Interviewer: What surface of the target does the binder cover?

Designer: The target is a DUF1737 domain-containing protein from Verrucomicrobiae, possibly just one domain of it. The binder lies across a helix, an adjoining loop and nearby strands, where hydrophobic side chains sit beside charged ones. Every structure and binding outcome here is computed, and none is measured.

Interviewer: The target sequence is: MGKRTQTFHPGFTMSDRIKDYKLIQRYQVEDLEKDVKEHIRAGYELLGAPHLTTDQEKILYTQPMILRGNF

The starting design, a 90-residue minibinder, is: SLPYILVEQQIEALPALNRIVVEEGIPKEAMFPVYRDALRSYGISEGKIDEVMAEVEPLMEQGRADEGHEIIRRAMIEQVDIELAAAALQ

The predicted pose of the binder on its target:
């Protein structure tokens, strides 16, 4: 069982690869804050502002978050 | 009305996100694209966003986050006022 040889590509990195994408959805800011914090601790980044939509008389926060990958 | 309620709910979330960014040791500048995206979502032009952020960024860097968030809030309210006034003329 042999290992494959990697092709060398000088000057290019894979740091911009998207490893995961999540939408954190909560009706309360406090719950949004808790979940966002947990994902930041897991290496996710905020992807723009939270989106606000209405569900009848309730406002739903949706925070996109992204996990960037290595090679 | 609903547009103003949405602004107030948005401005509750932005300080919460900023607090997390700071608490977790992420540079404050990580919030600047978030603020821009929030302003953009209200239909504020890129030129106006640049003017707002030129005021906001120094305040955030000086630890005056409440003042910075108030500037963002006022810009959103101003845009809602403009759009509601325009709709009333239809």
């Amino acid at each position: 069982m042999g290992k494959r040889t990697q092709t060398f590509h000088p000057g290019f990195t894979m740091s911009d690869r998207i490893k995961d994408y999540k939408l954190i959805q909560r009706y309360q800011v406090e719950d949004l804050e808790k979940d966002v914090k947990e994902h930041i601790r897991a290496g996710y980044e905020l992807l723009g502002a939270p989106h606000l939509t209405t569900d009848q008389e309730k406002i739903l926060y949706t925070q996109p978050m992204i996990l960037r990958g290595n090679f | 009305s609903l547009p103003y309620i949405l602004v107030e709910q948005q401005i509750e979330a932005l300080p919460a996100l900023n607090r997390i960014v700071v608490e977790e040791g992420i540079p404050k500048e990580a919030m600047f694209p978030v603020y821009r995206d929030a302003l953009r979502s209200y239909g504020i032009s890129e030129g106006k966003i640049d003017e707002v952020m030129a005021e906001v960024e120094p305040l955030m860097e000086q630890g005056r986050a409440d003042e910075g968030h108030e500037i963002i809030r006022r810009a959103m309210i101003e845009q809602v006022d403009i759009e509601l006034a325009a709709a009333a003329l239809q």

How do they meet?

Designer: The binder's first helix runs from the target's strands to its helix, and the second rests against the loop. Each round compares one edit with the running best, initially this design.

Interviewer: Give a verdict on Ala13Val, in the first helix: tighter, looser or the same predicted binding?

Designer: Tighter, so it becomes the running best. Alanine touches only the target's Tyr61, while valine also reaches Val29 and Pro50, probably filling a hydrophobic gap. The binder's Leu14 now meets Pro50 too, although its Gln9 loses a backbone hydrogen bond with Tyr61.

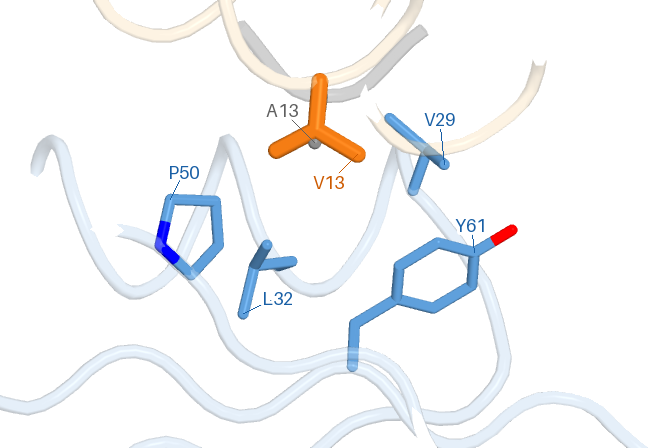
Ala13Val, with the old side chain gray, the new one orange and the target's Val29, Leu32, Pro50 and Tyr61 blue. Throughout, dashed lines are the polar contacts of just the one model drawn; the description keeps to bonds found in a majority of the models.

Interviewer: Characterise the effect of Val34His, in the second helix.

Designer: Very unfavourable: predicted binding suffers badly. Valine rests on the target's Leu46, Gly48 and Ala49. With histidine the complex cannot be modelled reliably, so I can only infer that a larger, polar ring fits this loop poorly.

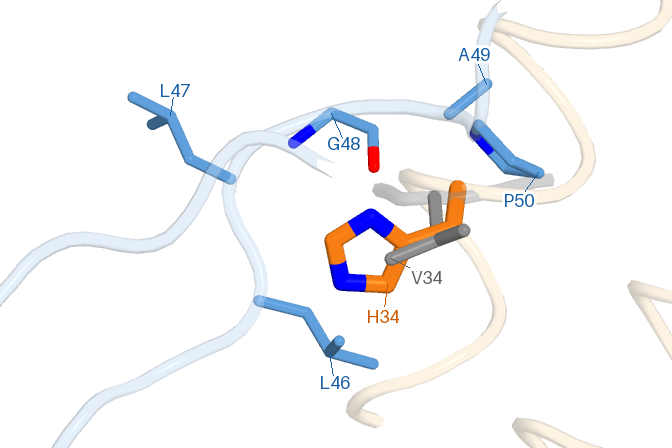
Val34His beside the target's loop from Leu46 to Pro50.

Interviewer: Would the binder bind better or worse after Asp37Thr, on the same helix?

Designer: Worse, the prediction says. Both side chains touch the target's Gly48 and Ala49, but only aspartate hydrogen-bonds to the Ala49 backbone. Losing that bond is the likely cost.

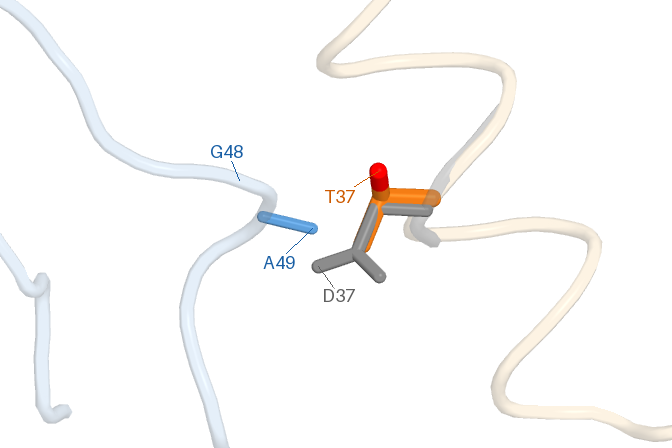
Asp37Thr with the target's Gly48 and Ala49.

Interviewer: Characterise the binding outcome of Val34Ala.

Designer: Greatly impaired predicted binding. No dependable placement of the binder emerges. Alanine is presumably too short to supply valine's packing against the target's Leu46, Gly48 and Ala49.

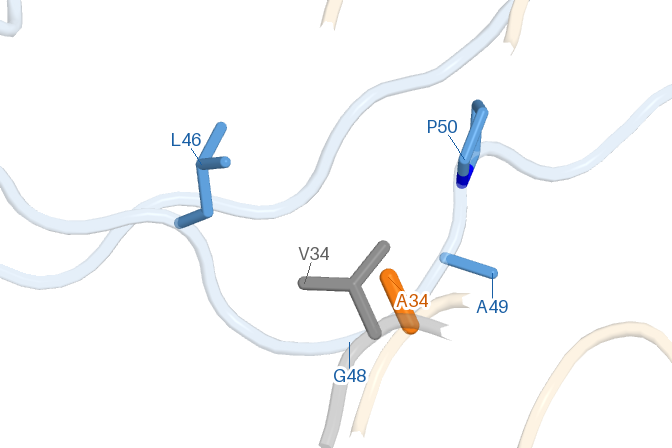
Val34Ala near the target's Leu46, Gly48, Ala49 and Pro50.

Interviewer: Back on the first helix, is Glu23Gln tighter, looser or the same?

Designer: About the same in the model, so glutamate stays. Its salt bridge with the target's Lys37 becomes a hydrogen bond, which suggests a neutral polar partner serves about as well here.

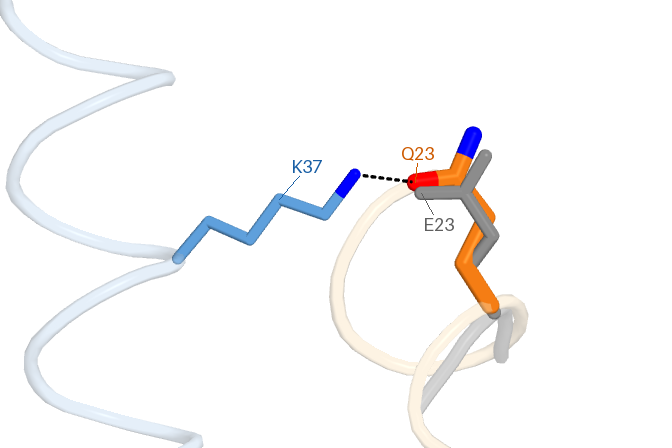
Glu23Gln with the target's Lys37.

Interviewer: What effect does Ile20Met have?

Designer: A strongly unfavourable one on predicted binding. Both residues lie against Glu33, Val36 and Lys37 on the target's helix, but the binder's Leu17 loses touch with Val36. Flexible methionine may support the surrounding packing less well than compact, branched isoleucine.

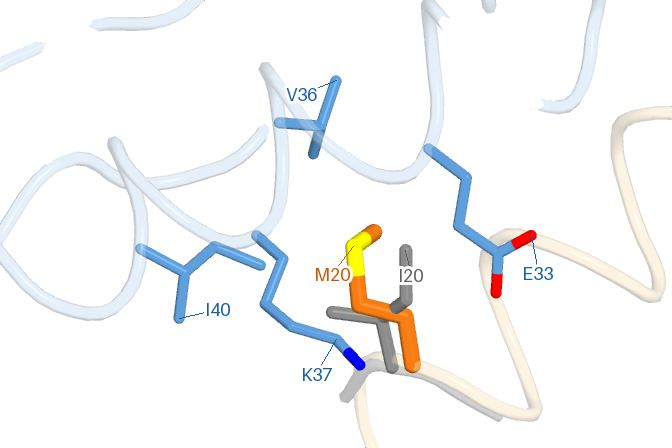
Ile20Met against the target's Glu33, Val36, Lys37 and Ile40.

Interviewer: Better or worse after Ile26Leu, in the loop following that helix?

Designer: Neither, binding is expected to be similar, and isoleucine stays. It rests against the target's Ile40, which leucine only grazes, so this contact seems to contribute little.

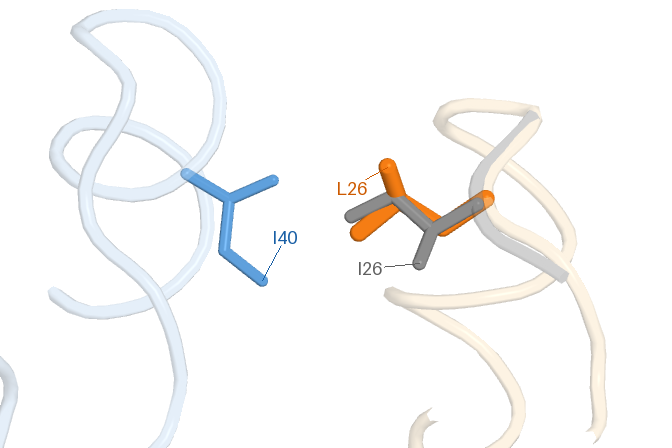
Ile26Leu near the target's Ile40.

Interviewer: And the outcome of Val34Ile?

Designer: Impaired binding, as modelled. Isoleucine meets the same target residues as valine, Leu46, Gly48 and Ala49, so the contacts don't explain it. Perhaps there is little room for an extra carbon so close to the loop's backbone.

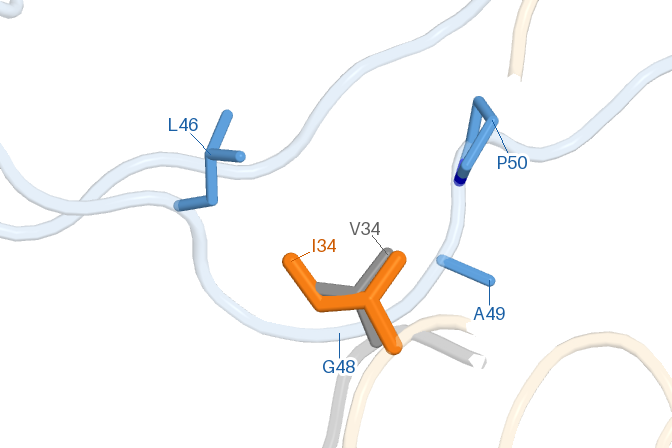
Val34Ile alongside the target's Leu46, Gly48, Ala49 and Pro50.

Interviewer: Your verdict on Glu24Thr, late in the first helix?

Designer: Predicted to be looser. Glutamate stretches across the target's Lys37, Ile40 and Arg41, forming a salt bridge with the arginine. The shorter threonine keeps only Ile40. Packing and charge pairing are lost together, so either could be responsible.

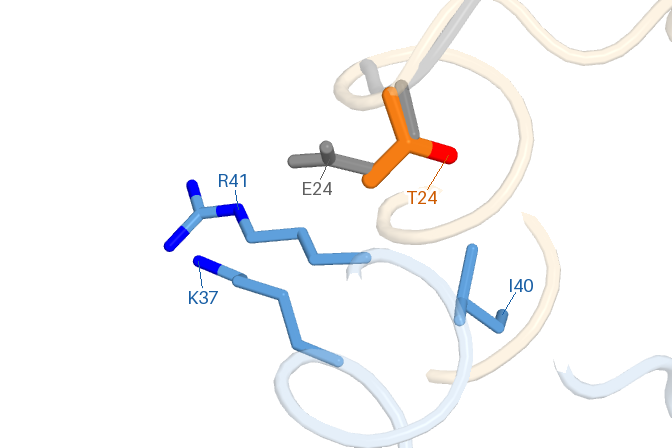
Glu24Thr facing the target's Lys37, Ile40 and Arg41.

Interviewer: How does Glu12Asp, midway along that helix, affect binding?

Designer: Unfavourably: computed binding suffers. Glutamate just brushes the target's Val29, and aspartate makes no lasting contact. So faint a touch explains little, and aspartate's lower preference for helices may contribute.

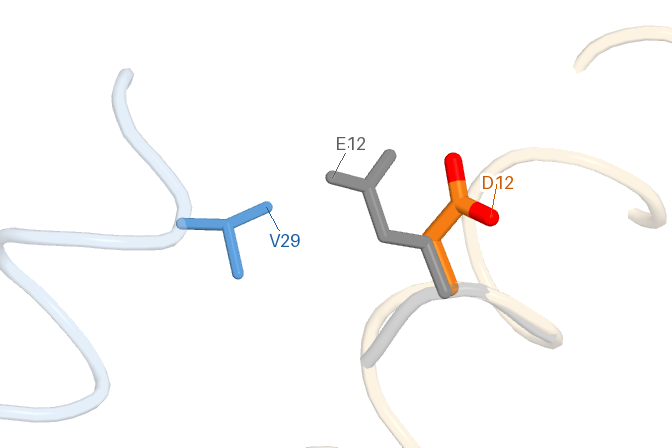
Glu12Asp near the target's Val29.

Interviewer: Would Val34Gln bind better or worse?

Designer: Much worse, by prediction. Glutamine still touches the target's Leu46 and Gly48 and adds hydrogen bonds to the Gly48 and Ala49 backbone. But packing against Ala49 goes, and the binder's Glu24 slips off the target's Lys37. The new bonds apparently cannot replace a close hydrophobic fit.

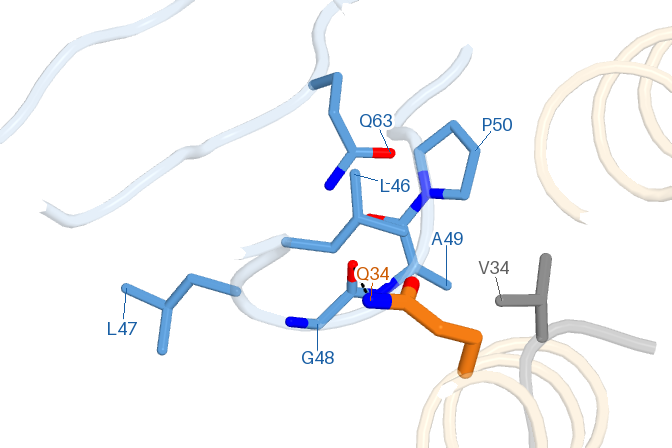
Val34Gln with the target's Leu46 to Pro50 and Gln63.

Interviewer: Characterise the outcome of Glu24Gln.

Designer: Severely impaired predicted binding. Although similar to glutamate in size, glutamine retains only the target's Ile40, losing Lys37 and Arg41 along with the salt bridge. Without a negative charge, this polar side chain may have little to hold it against those residues.

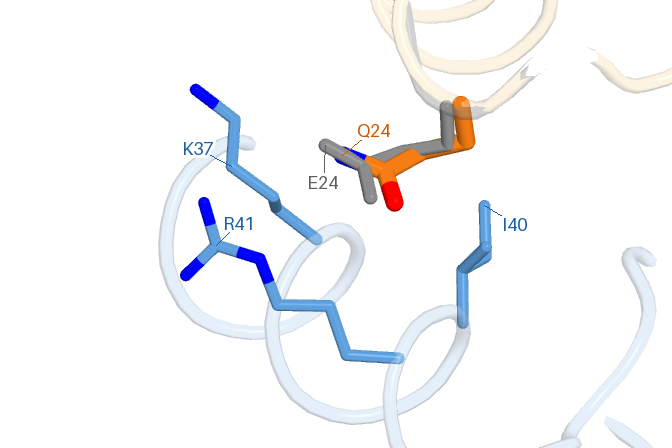
Glu24Gln beside the target's Lys37, Ile40 and Arg41.

Interviewer: Tighter, looser or the same for Leu2Ala, at the start of the first helix?

Designer: Looser in the prediction. Leucine reaches Thr54 on a target strand, while alanine has no consistent partner. Even this end of the helix seems to supply useful packing.

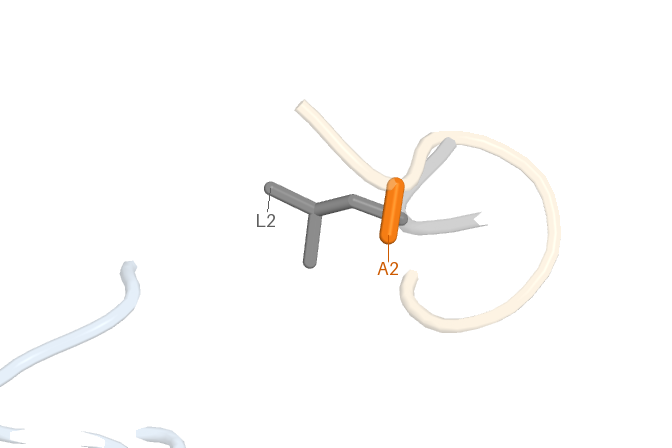
Leu2Ala, with the old binder laid onto the new pose and no target residue close enough to be drawn.

Interviewer: What is the effect of Gln9Ile?

Designer: Highly unfavourable for modelled binding. Glutamine lies against the target's Ile59 and Tyr61 and hydrogen-bonds to the tyrosine. Isoleucine keeps that packing and adds Leu52, but its side chain cannot hydrogen-bond. I infer that the bond matters more than the added hydrophobic contact.

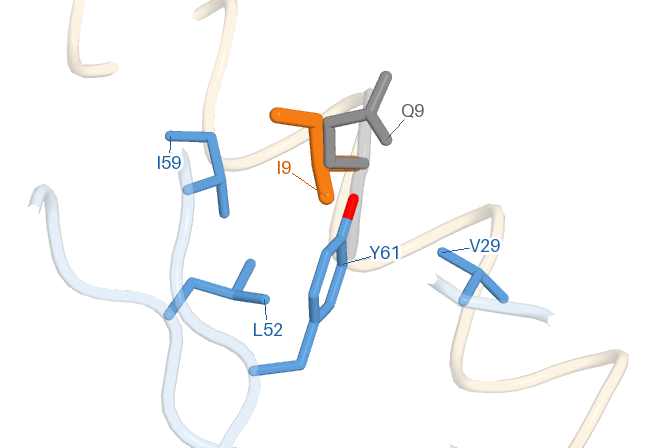
Gln9Ile among the target's Val29, Leu52, Ile59 and Tyr61.

Interviewer: Next door is Gln10Asn. How does the binder fare after that edit?

Designer: Far worse, the model suggests. Both side chains touch the target's Leu52, but the hydrogen bond to the Pro50 backbone disappears. Asparagine offers the same amide on a chain one carbon shorter, so it probably cannot reach.

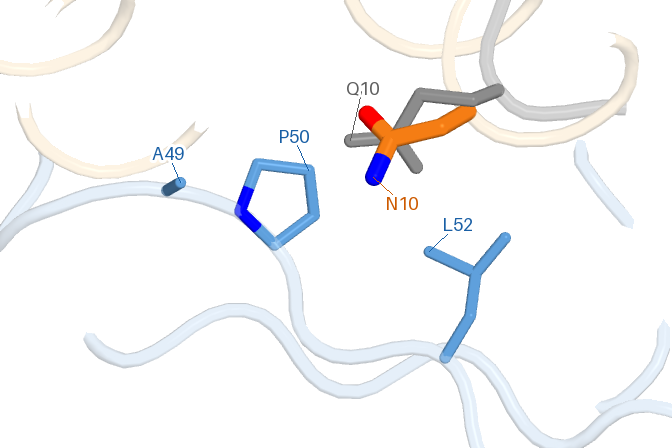
Gln10Asn with the target's Ala49, Pro50 and Leu52.

Interviewer: What outcome does Leu14Asn give?

Designer: Heavily impaired predicted binding. Leucine leans on the target's Pro50, and with asparagine the binder's position becomes too uncertain to read contacts from. A polar group may suit that ring poorly, or may unsettle the binder's own helix.

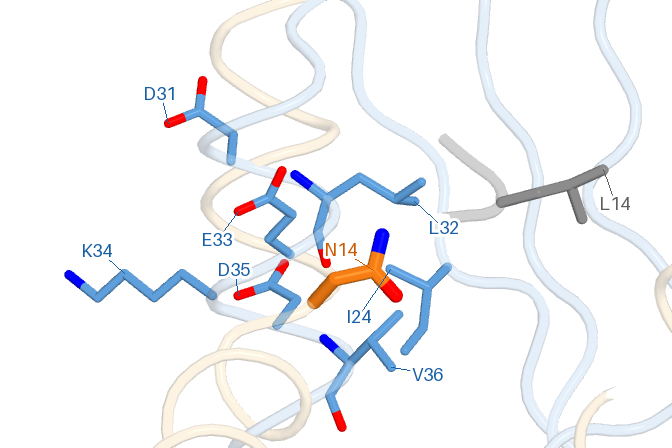
Leu14Asn, with the variant laid onto the earlier design's pose and the target's Ile24 and Asp31 to Val36 drawn.

Interviewer: Give a verdict on Ala16Arg, further along the first helix.

Designer: Tighter predicted binding, and it joins Val13 in the new running best. Alanine merely touches the target's Glu33. Arginine keeps that contact, extends to Val29 and forms a salt bridge with Glu33. Its long stem and charged tip plausibly suit a spot where a hydrophobic residue adjoins an acidic one.

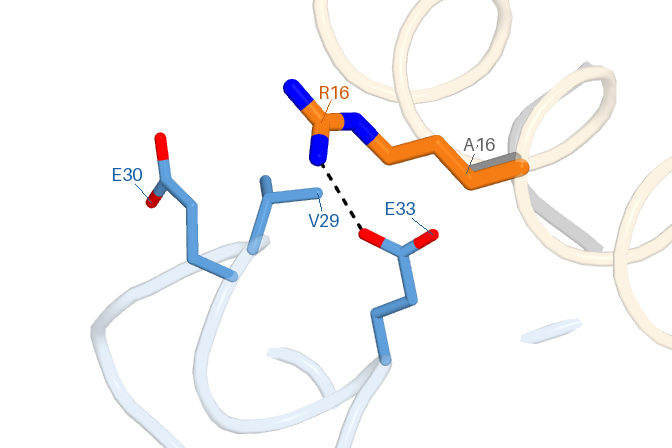
Ala16Arg with the target's Val29, Glu30 and Glu33.

Interviewer: Characterise the effect of Glu24Leu.

Designer: Neutral: computed binding is essentially unaltered, so glutamate stays. In this running best, glutamate touches the target's Ile40 and Arg41 and keeps its salt bridge. Leucine gives up the bridge but covers Lys37, Ile40 and Arg41. Packing along the carbon stems of lysine and arginine can apparently replace charge pairing, whereas threonine and glutamine provide neither.

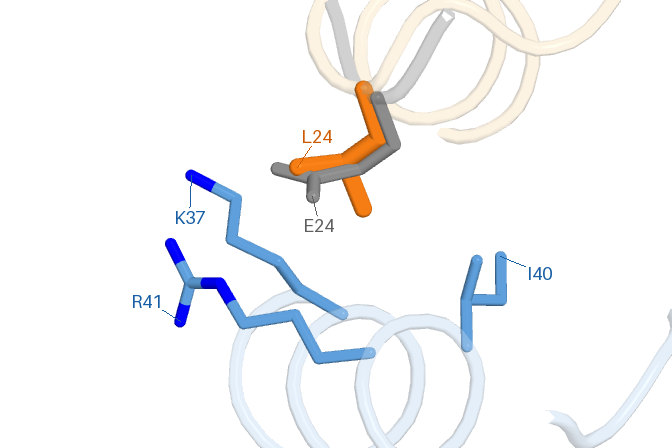
Glu24Leu against the target's Lys37, Ile40 and Arg41.

Interviewer: Would the binder bind better or worse after Arg16Tyr?

Designer: It is expected to bind far worse. Tyrosine still touches the target's Val29 and Glu33, and the binder's Leu6 gains contact with the target's Leu52, but the salt bridge is gone. That loss probably matters, and a rigid ring may also fit awkwardly here.

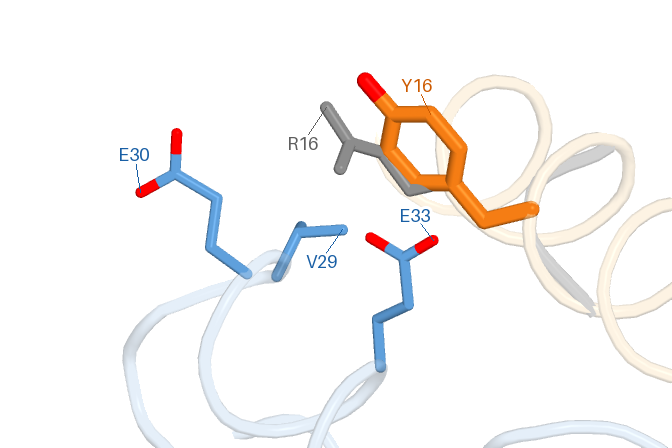
Arg16Tyr near the target's Val29, Glu30 and Glu33.

Interviewer: Which design is best overall?

Designer: The one carrying Ala13Val and Ala16Arg. Its interface is modelled with confidence, and it is predicted to bind far better than the start.

Its sequence is: SLPYILVEQQIEVLPRLNRIVVEEGIPKEAMFPVYRDALRSYGISEGKIDEVMAEVEPLMEQGRADEGHEIIRRAMIEQVDIELAAAALQ

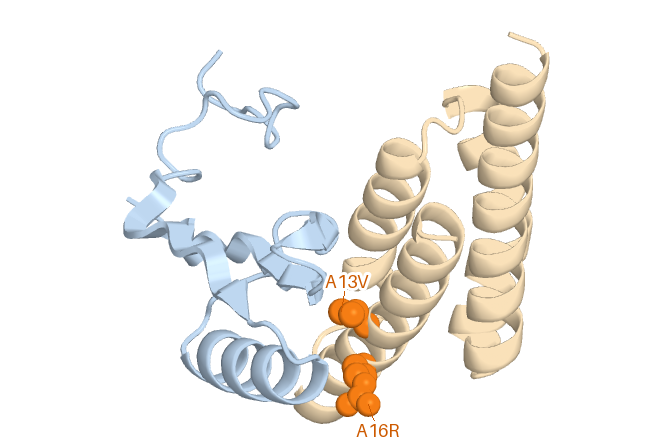
The whole final complex, with the target pale blue, the binder pale orange and the side chains that differ from the start as orange spheres.

Interviewer: So what does this target want from a binder?

Designer: The predictions favour closely fitted hydrophobic side chains: Val13 against the target's Val29, Pro50 and Tyr61, Leu14 on Pro50, Ile20 on the target's helix and Leu2 on Thr54. The binder's Val34, against the loop, is especially demanding, since every smaller, larger or polar replacement tried fares worse. Its Leu6 and Leu17 also make contact, but no round tests them.

They also favour polar groups that reach a specific partner. The binder's Gln9 bonds to the target's Tyr61, Gln10 to the Pro50 backbone and Asp37 to the Ala49 backbone, while Arg16 pairs with the target's Glu33. Binder position 24 does best staying on Arg41 as well as Ile40, through either glutamate or leucine. Position 23 accepts glutamate or glutamine, and position 26 isoleucine or leucine.

The changes to avoid, on these predictions, are shortening side chains that only just reach, as at positions 10 and 12, removing the bonding groups at 9, 16 and 37, and putting polar residues at 14 or 34. Touching the same target residues is no guarantee either, as methionine at 20 and isoleucine at 34 suggest.